Mutational analysis of a nanobody against a Mytilus DZIP3-like HEPN domain-containing protein

The starting design is a 118-residue nanobody that sits against a largely helical surface of a DZIP3-like HEPN domain-containing protein from Mytilus, using all three CDRs and part of its framework. All structures and binding outcomes here are computed, and none is measured.

Target sequence (possibly a single domain): MATQDNLRCARCYMAIADVFSRIMQDLISMHGKTPHEVYELVMNDPTFFKPLNRTELNMVNALRKGTFENLDLSIIYKIFKHFKAVKFVPKPTNGWGKYPSENETNIGDDVERMRIARNRFCHKTRAITDEGEFDDFFTDFTNMCVRLDKQLNKNPIYGHQQAMETLKTTPLSTDQAERYLEARQKVEDLQGRSSNGDVRSG

Starting nanobody: QVQLQESGGGLVQAGGSLRLSCAGSGRTFSTYRMAWFRQAPGKEREFVSSISTDGSTTVYRDSVKGRFTIARDNAANAVYLQMNSLKPEDTAVYYCAARKIPFDWSYWGQGTQVTVSS

The two are predicted to dock like this:
């Protein structure tokens, strides 16, 4: 049976898996390249596509359907960071791969916030989140969504701020919570394997 | 890197007040979100309150809202927890902690004991 700490963890993962991914989809769409043009960009660069795992390649191949909706946060971040000359979004203040200071709030900084939050959240050893840490997370990332909704010209009723506020409080069934916690565990397993071989090779 | 040292704990009767201080070292203190956690005997460590780098955003666990106030003074490299209307349930070791990344509290003080007698 899921505890309140487990339910809070599931809600944080729902925000990361669903809201952050939707934000990233809006950001890549805002640039103006079509999904087909992004597909060609990626598939014409073997240094980008050859390291992709099967799941990532399936997401990239889905671009041929004419939508960004099948891309997750991780693959869109890789596209932003790899194809710097395209300038999909403004560059993070301290460069790609570095966590911004709280007062550094351009779009690239917020992309880094989302990426790093996902990575750290998936490294947690237990699927629990304390009440105060939960409130801390939702306060920070709802404020981020206020900034990004303005940049994306989102209607306040259907914007990402509203999605975060809804996720924080809407009743969550045990089945939904368990599915998200299982998905988090699988990402943690893959991230440990993939991130060690891909990100920040040194 | 930041080093943290708590002070101000002690024994107080229910209804009383204490002010905890956390002295930070290092030139980057002002770049960290700061928090207080506490741990009662036999219980897991729990979040109490946090404060953003410039002090503009604070978060409190529900059980301390209205009774506890977190503040920071970046010029003094310090964080404070004013604890009013103390209850026996507030008895714990209180820890100061620092982070930049959500869920990643990397730096901790040694803790200061707060004991609230009935």
């Amino acid at each position: 049976m899921a505890t309140q700490d487990n339910l809070r963890c599931a809600r944080c993962y729902m925000a990361i898996a669903d809201v952050f991914s939707r934000i990233m989809q809006d950001l890549i769409s805002m640039h103006g390249k079509t999904p087909h043009e992004v597909y060609e960009l990626v598939m014409n660069d073997p240094t980008f596509f050859k390291p992709l795992n099967r799941t990532e390649l399936n997401m990239v191949n889905a671009l041929r359907k004419g939508t960004f909706e099948n891309l997750d946060l991780s693959i869109i971040y890789k596209i932003f960071k790899h194809f710097k000359a395209v300038k999909f979004v403004p560059k993070p203040t301290n460069g790609w791969g570095k966590y911004p200071s709280e007062n550094e709030t351009n779009i690239g900084d917020d992309v880094e916030r989302m990426r790093i939050a996902r990575n750290r959240f998936c490294h947690k050893t237990r699927a629990i989140t304390d009440e105060g840490e939960f409130d801390d997370f939702f306060t920070d990332f709802t404020n981020m969504c206020v900034r990004l909704d303005k940049q994306l010209n989102k209607n306040p009723i259907y914007g990402h701020q509203q999605a975060m506020e809804t996720l924080k409080t809407t009743p969550l069934s045990t089945d939904q919570a368990e599915r998200y916690l299982e998905a988090r565990q699988k990402v943690e397993d893959l991230q440990g394997r993939s991130s060690n071989g891909d990100v920040r090779s040194g | 890197q930041v080093q943290l040292q708590e002070s101000g704990g002690g024994l107080v009767q229910a209804g009383g007040s204490l002010r905890l201080s956390c002295a930070g070292s290092g030139r980057t203190f002002s770049t960290y979100r700061m928090a207080w956690f506490r741990q009662a005997p036999g219980k897991e460590r729990e979040f109490v309150s946090s404060i953003s780098t410039d002090g503009s955003t604070t978060v409190y666990r529900d059980s301390v809202k209205g009774r506890f106030t977190i503040a920071r003074d970046n010029a003094a490299n310090a964080v404070y927890l004013q604890m009013n209307s103390l209850k026996p349930e507030d008895t714990a070791v209180y820890y100061c902690a620092a982070r930049k990344i959500p869920f990643d509290w990397s730096y901790w003080g040694q803790g200061t004991q707060v004991t609230v007698s009935s």

Numbering is sequential along each chain. Target residues are labelled as such, and all others belong to the binder.

R33 in CDR1 and R99 in CDR3 form salt bridges with target D136 and D140. In CDR2, S50 and T53 hydrogen-bond to target D136 and E102, respectively. In CDR3, F103 lies against target F121, K124 and F137, and D104 pairs with target R120. Framework residues E44 and R61 bridge to target R126 and E131. Each step mutates the working design, the best so far, and is compared with it.

Step 1, I101P in CDR3, is a probable large impairment. Isoleucine rests against target Y99 and R120, whereas proline meets only target S101. The pose shifts and T53 loses its hydrogen bonds to target E102. A second proline beside P102 may constrain the loop too much.

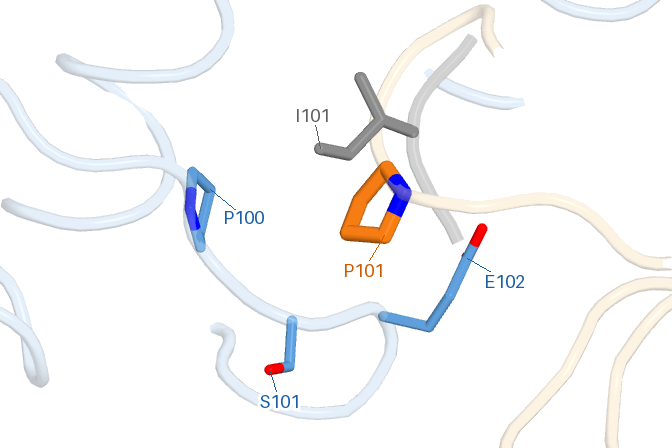
I101P near target P100, S101 and E102, with the old binder laid onto the new pose; in close-ups the old side chain is gray, the new one orange and target residues blue. The close-ups each come from a single predicted structure, whose polar contacts are dashed; the discussion ignores those that don't recur across predictions.

In step 2, S50D+T53N+D104E is predicted to weaken binding. D50 replaces a hydrogen bond to target D136 with like-charge proximity, N53 touches target E102 without hydrogen-bonding, and the longer E104 loses the salt bridge to target R120. Any of these could contribute.

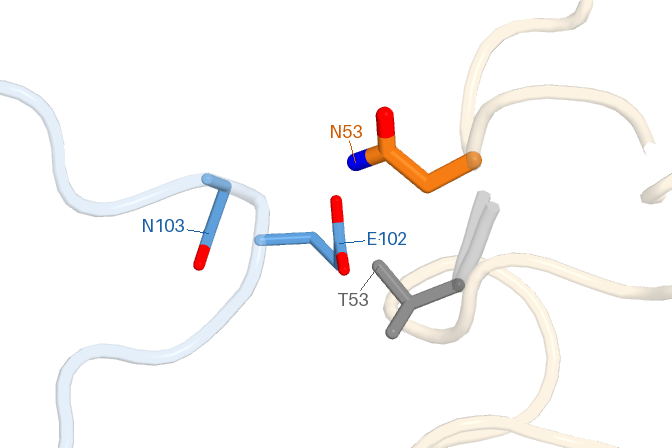
T53N near target E102 and N103.

For step 3, V59Q+I101M+F103W, the computed verdict is a large impairment. Q59 exchanges packing against target D135, D136 and T139 for a hydrogen bond to the last of these, and M101 only grazes target Y99. W103 reaches target I116, A117 and F141, among others, but leaves target F121 and K124. Its broader contact apparently fails to offset the losses.

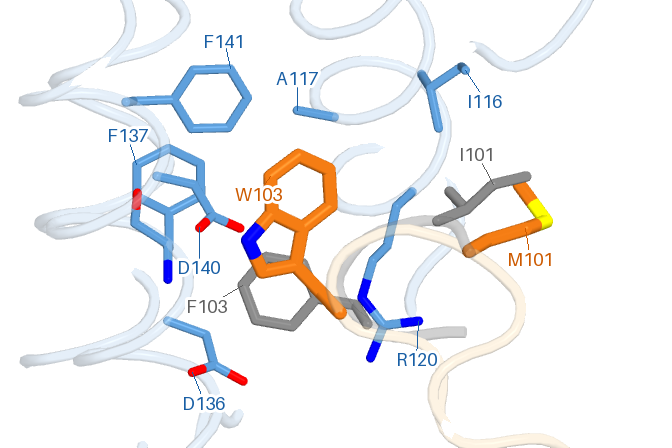
F103W and I101M near target I116, A117, R120, D136, F137, D140 and F141.

Step 4, T57S+R99H+F103I, is predicted to give a much poorer binder. No reliable pose emerges, so new contacts cannot be assigned. T57 has only marginal contact with target T139 to lose. Likelier causes are a mostly neutral histidine replacing the arginine that serves target D136 and D140, and the removal of the aromatic ring at 103.

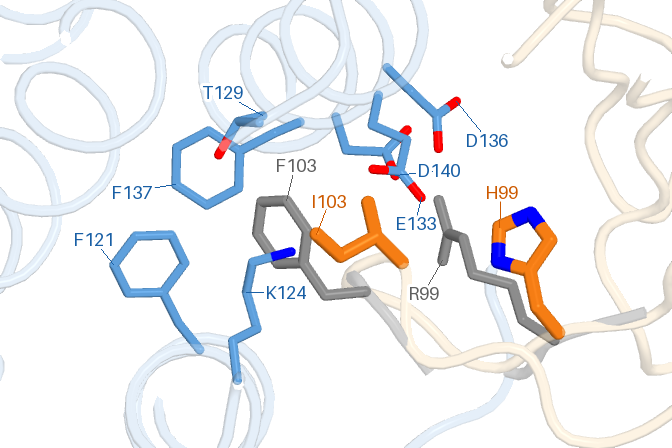
F103I and R99H, with the variant laid onto the earlier pose, near target F121, K124, T129, E133, D136, F137 and D140.

With T31G+T53S+K100R in step 5, the modelled association is favored over that of the working design. Where T31 has no stable contact, G31 makes a backbone-to-backbone hydrogen bond with target E102, and S53 preserves threonine's bonds to the same residue. R100 lies against target Y99 and S101, where lysine only brushes the tyrosine. I101 also moves from target R120 to target P100 and R113. A closer fit to this target loop may explain the gain, and all three mutations are carried forward.

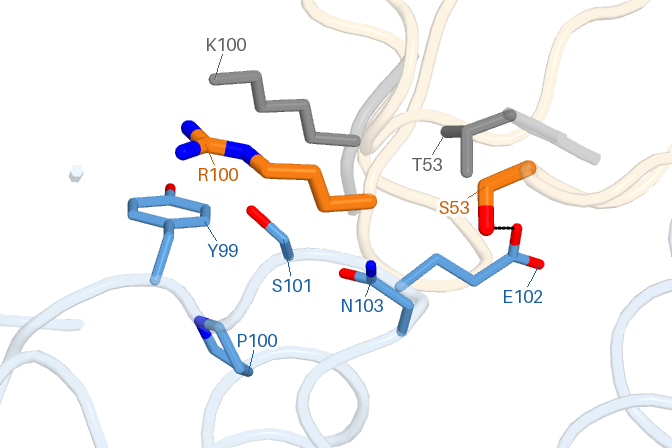
T53S and K100R near target Y99, P100, S101, E102 and N103.

In step 6, the binder bearing R33Y+S50V+R100S is expected to engage the target far less tightly. It has no dependable pose. The mutations remove the charge that pairs with target E102 and D136, the hydroxyl that bonds to the latter, and the long side chain against target Y99 and S101. Losing two positive charges is plausibly costly on so acidic a surface.

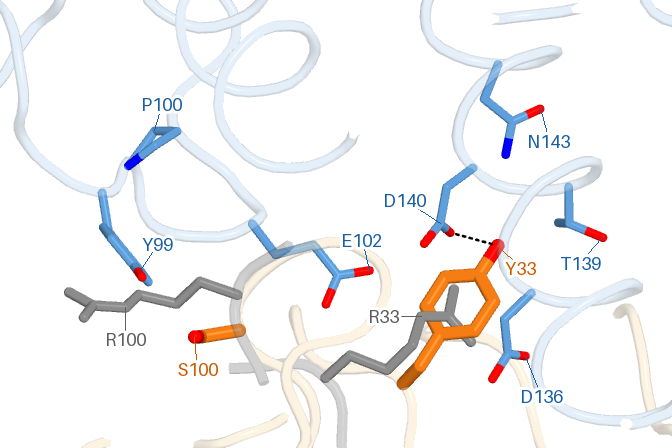
R33Y and R100S near target Y99, P100, E102, D136, T139, D140 and N143.

Step 7, R33K+S52N+S106E, is a probable improvement. K33 bridges target D136 and D140, whereas arginine in the working design bridges target E102 and D136. N52, like serine, only skims target E102, and E106 gains a faint contact with target Y99. Lysine may suit the aspartate pair better, but its effect is not isolated. All three mutations join the working design.

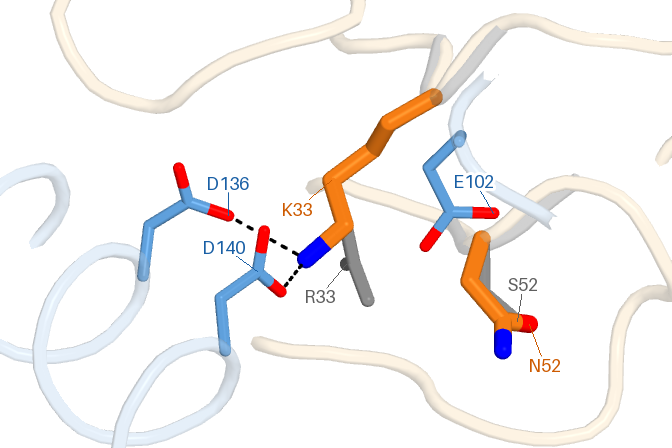
R33K and S52N near target E102, D136 and D140.

In step 8, G31N+Y32G+N52S is predicted to weaken binding. N31 loses the backbone bond to target E102, while positions 32 and 52 remain marginal contacts. R100 and I101 also slip from target S101 and P100. Removing the Y32 ring may loosen CDR1, although the mutations cannot be separated.

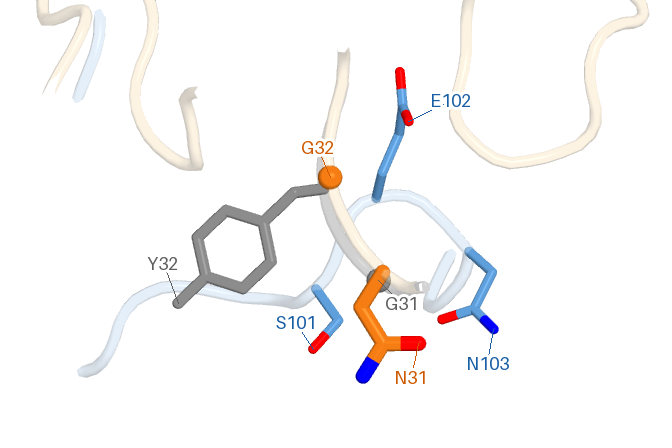
G31N and Y32G near target S101, E102 and N103.

For step 9, R99K+F103Y+D104G, the computed verdict is a large impairment. K99 keeps both salt bridges. Y103 hydrogen-bonds to target K124 but gives up phenylalanine's contacts with target C12 and T129. G104 has a backbone bond to target R120 in place of aspartate's salt bridge there and its hydrogen bond to target Y99. The changes at 103 and 104 therefore seem the likelier causes.

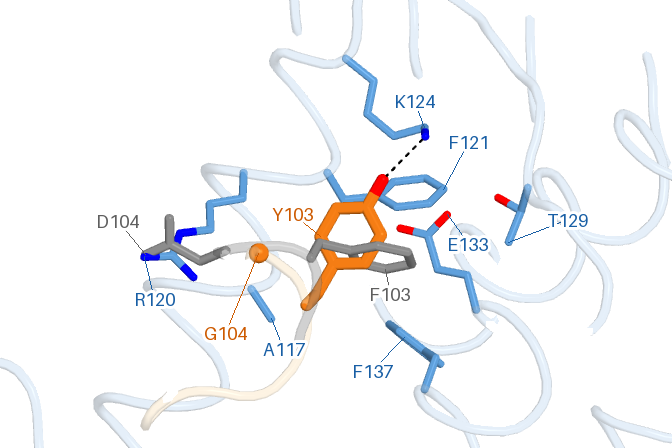
F103Y and D104G near target A117, R120, F121, K124, T129, E133 and F137.

Step 10, E106N, is predicted to leave a poorer binder. Both side chains make only slight contact with target Y99, but the neighboring W105 loses its hydrogen bond to target E133. The effect may be indirect, through the charge or shape of CDR3.

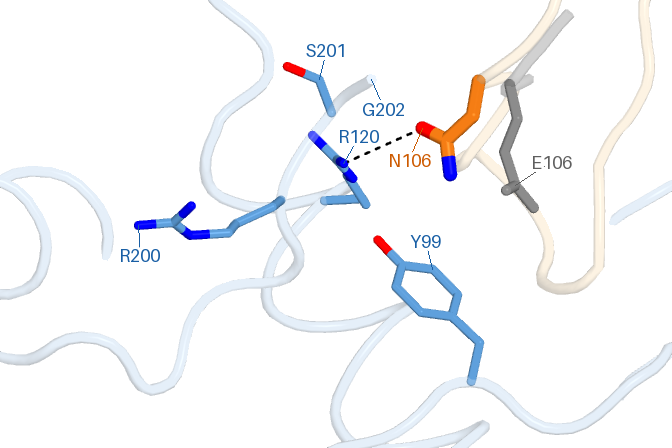
E106N near target Y99, R120, R200, S201 and G202.

With W105Y in step 11, the modelled association is favored, and the mutation is carried forward. Tryptophan hydrogen-bonds to target E133, whereas the smaller tyrosine only grazes target E133 and D136. The contacts do not explain this gain.

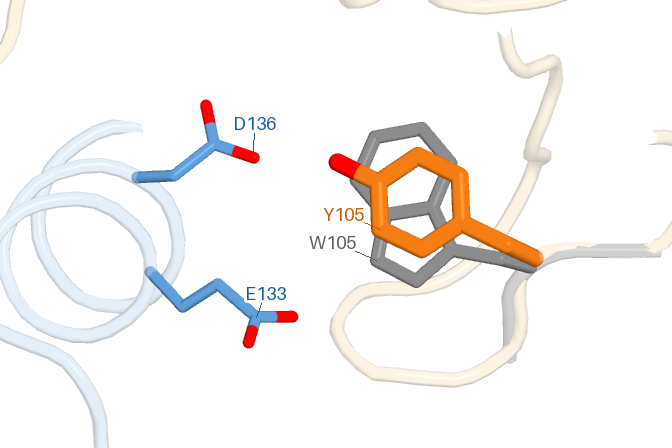
W105Y near target E133 and D136.

In step 12, the binder bearing E106W is expected to engage the target far less tightly. Position 106 trades a faint contact with target Y99 for one with target E133. Framework residues F37 and F47 both lose target E133, and F47 loses its backbone bond to target D130. The bulky ring may disturb this part of the interface.

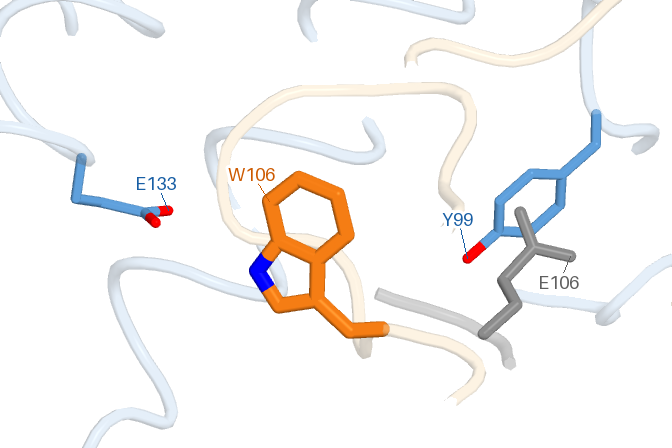
E106W near target Y99 and E133.

Step 13, P102L, is a probable impairment. Proline nestles against target F137, D140 and F141, while leucine leaves the first of these and reaches target R113 and I116. The pose shifts, breaking the bond from G31 to target E102 and the salt bridge from E44 to target R126. Proline's compact, rigid ring probably helps seat CDR3.

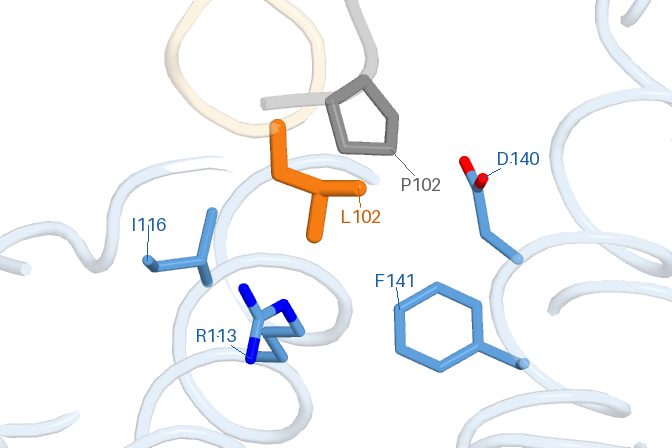
P102L, with the old binder laid onto the new pose, near target R113, I116, D140 and F141.

In step 14, E106N, now alongside Y105, is again predicted to weaken binding. Asparagine loses the faint contact with target Y99, and the pose shifts at the expense of the G31, F37 and E44 contacts. The repeated result suggests that glutamate matters here despite touching so little.

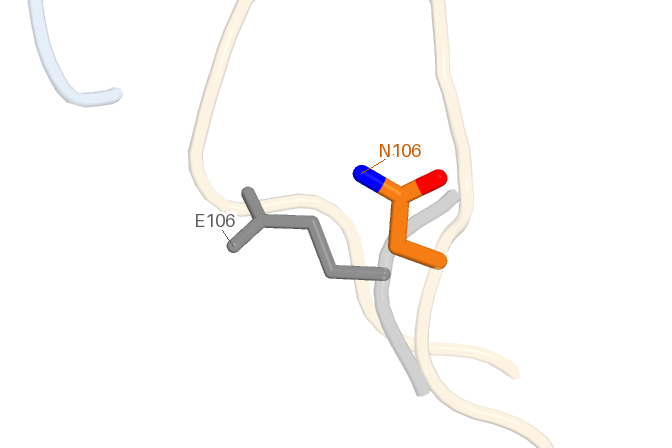
E106N, with the old binder laid onto the new pose and no target residue close enough to draw.

For step 15, Y32L+S50L+V59D, the computed verdict is a large impairment. L32 loses a marginal contact with target E102, and L50 replaces the hydrogen bond to target D136 with packing. D59 gains a salt bridge to target K168 but brings negative charge close to target D135. The pose shifts, plausibly through crowding and repulsion along the acidic helix.

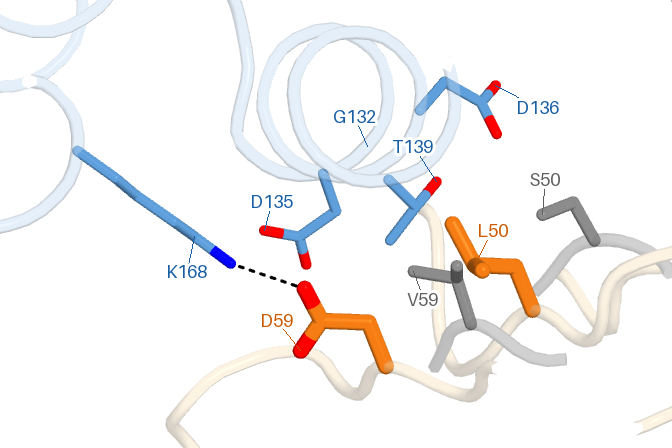
V59D and S50L near target G132, D135, D136, T139 and K168.

Step 16, G31D, is predicted to leave binding about unchanged and is not adopted. Aspartate keeps the backbone bond to target E102 and adds contact with target S101, so that bond does not require glycine.

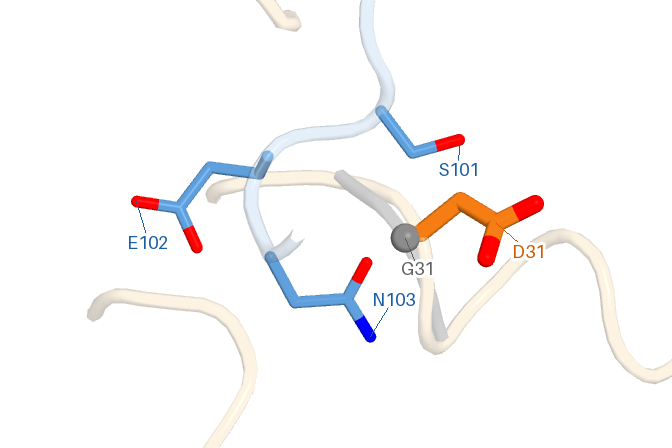
G31D near target S101, E102 and N103.

The best design overall is that of step 11, which carries T31G+R33K+S52N+T53S+K100R+W105Y+S106E. Its interface is confidently modelled, and it is predicted to bind far better than the starting design.

Final sequence: QVQLQESGGGLVQAGGSLRLSCAGSGRTFSGYKMAWFRQAPGKEREFVSSINSDGSTTVYRDSVKGRFTIARDNAANAVYLQMNSLKPEDTAVYYCAARRIPFDYEYWGQGTQVTVSS

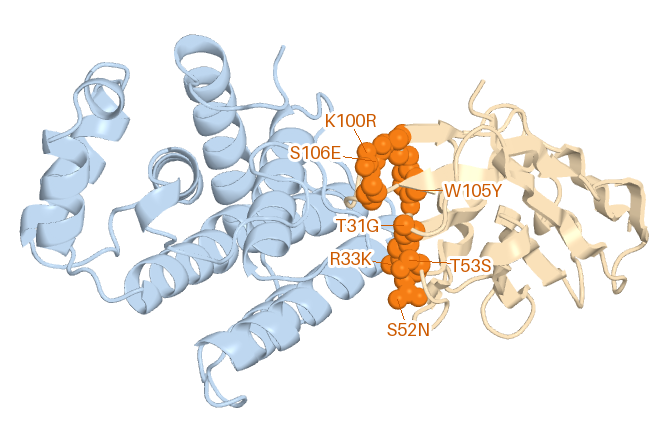
The final complex, with the target pale blue, the binder pale orange and side chains that differ from the start as orange spheres.

Against this target, the predictions favor positive side chains at binder positions 33 and 99, facing target D136 and D140, with a small hydroxyl at 50 and valine at 59 along the same helix. Target E102 is served by the backbone at 31 and a hydroxyl at 53, and R100 rests against the same loop. In CDR3, I101, P102 and F103 supply nonpolar packing around target I116, F121, F137 and F141, while D104 pairs with target R120. Tyrosine at 105 and glutamate at 106 are favored despite little direct contact.

The predictions disfavor proline at 101, leucine at 102, and asparagine or tryptophan at 106. On the weaker evidence of combined mutations, they also disfavor acidic or nonpolar side chains at 50, aspartate at 59, loss of the positive charge at 33 or 99, and replacement of F103 or D104.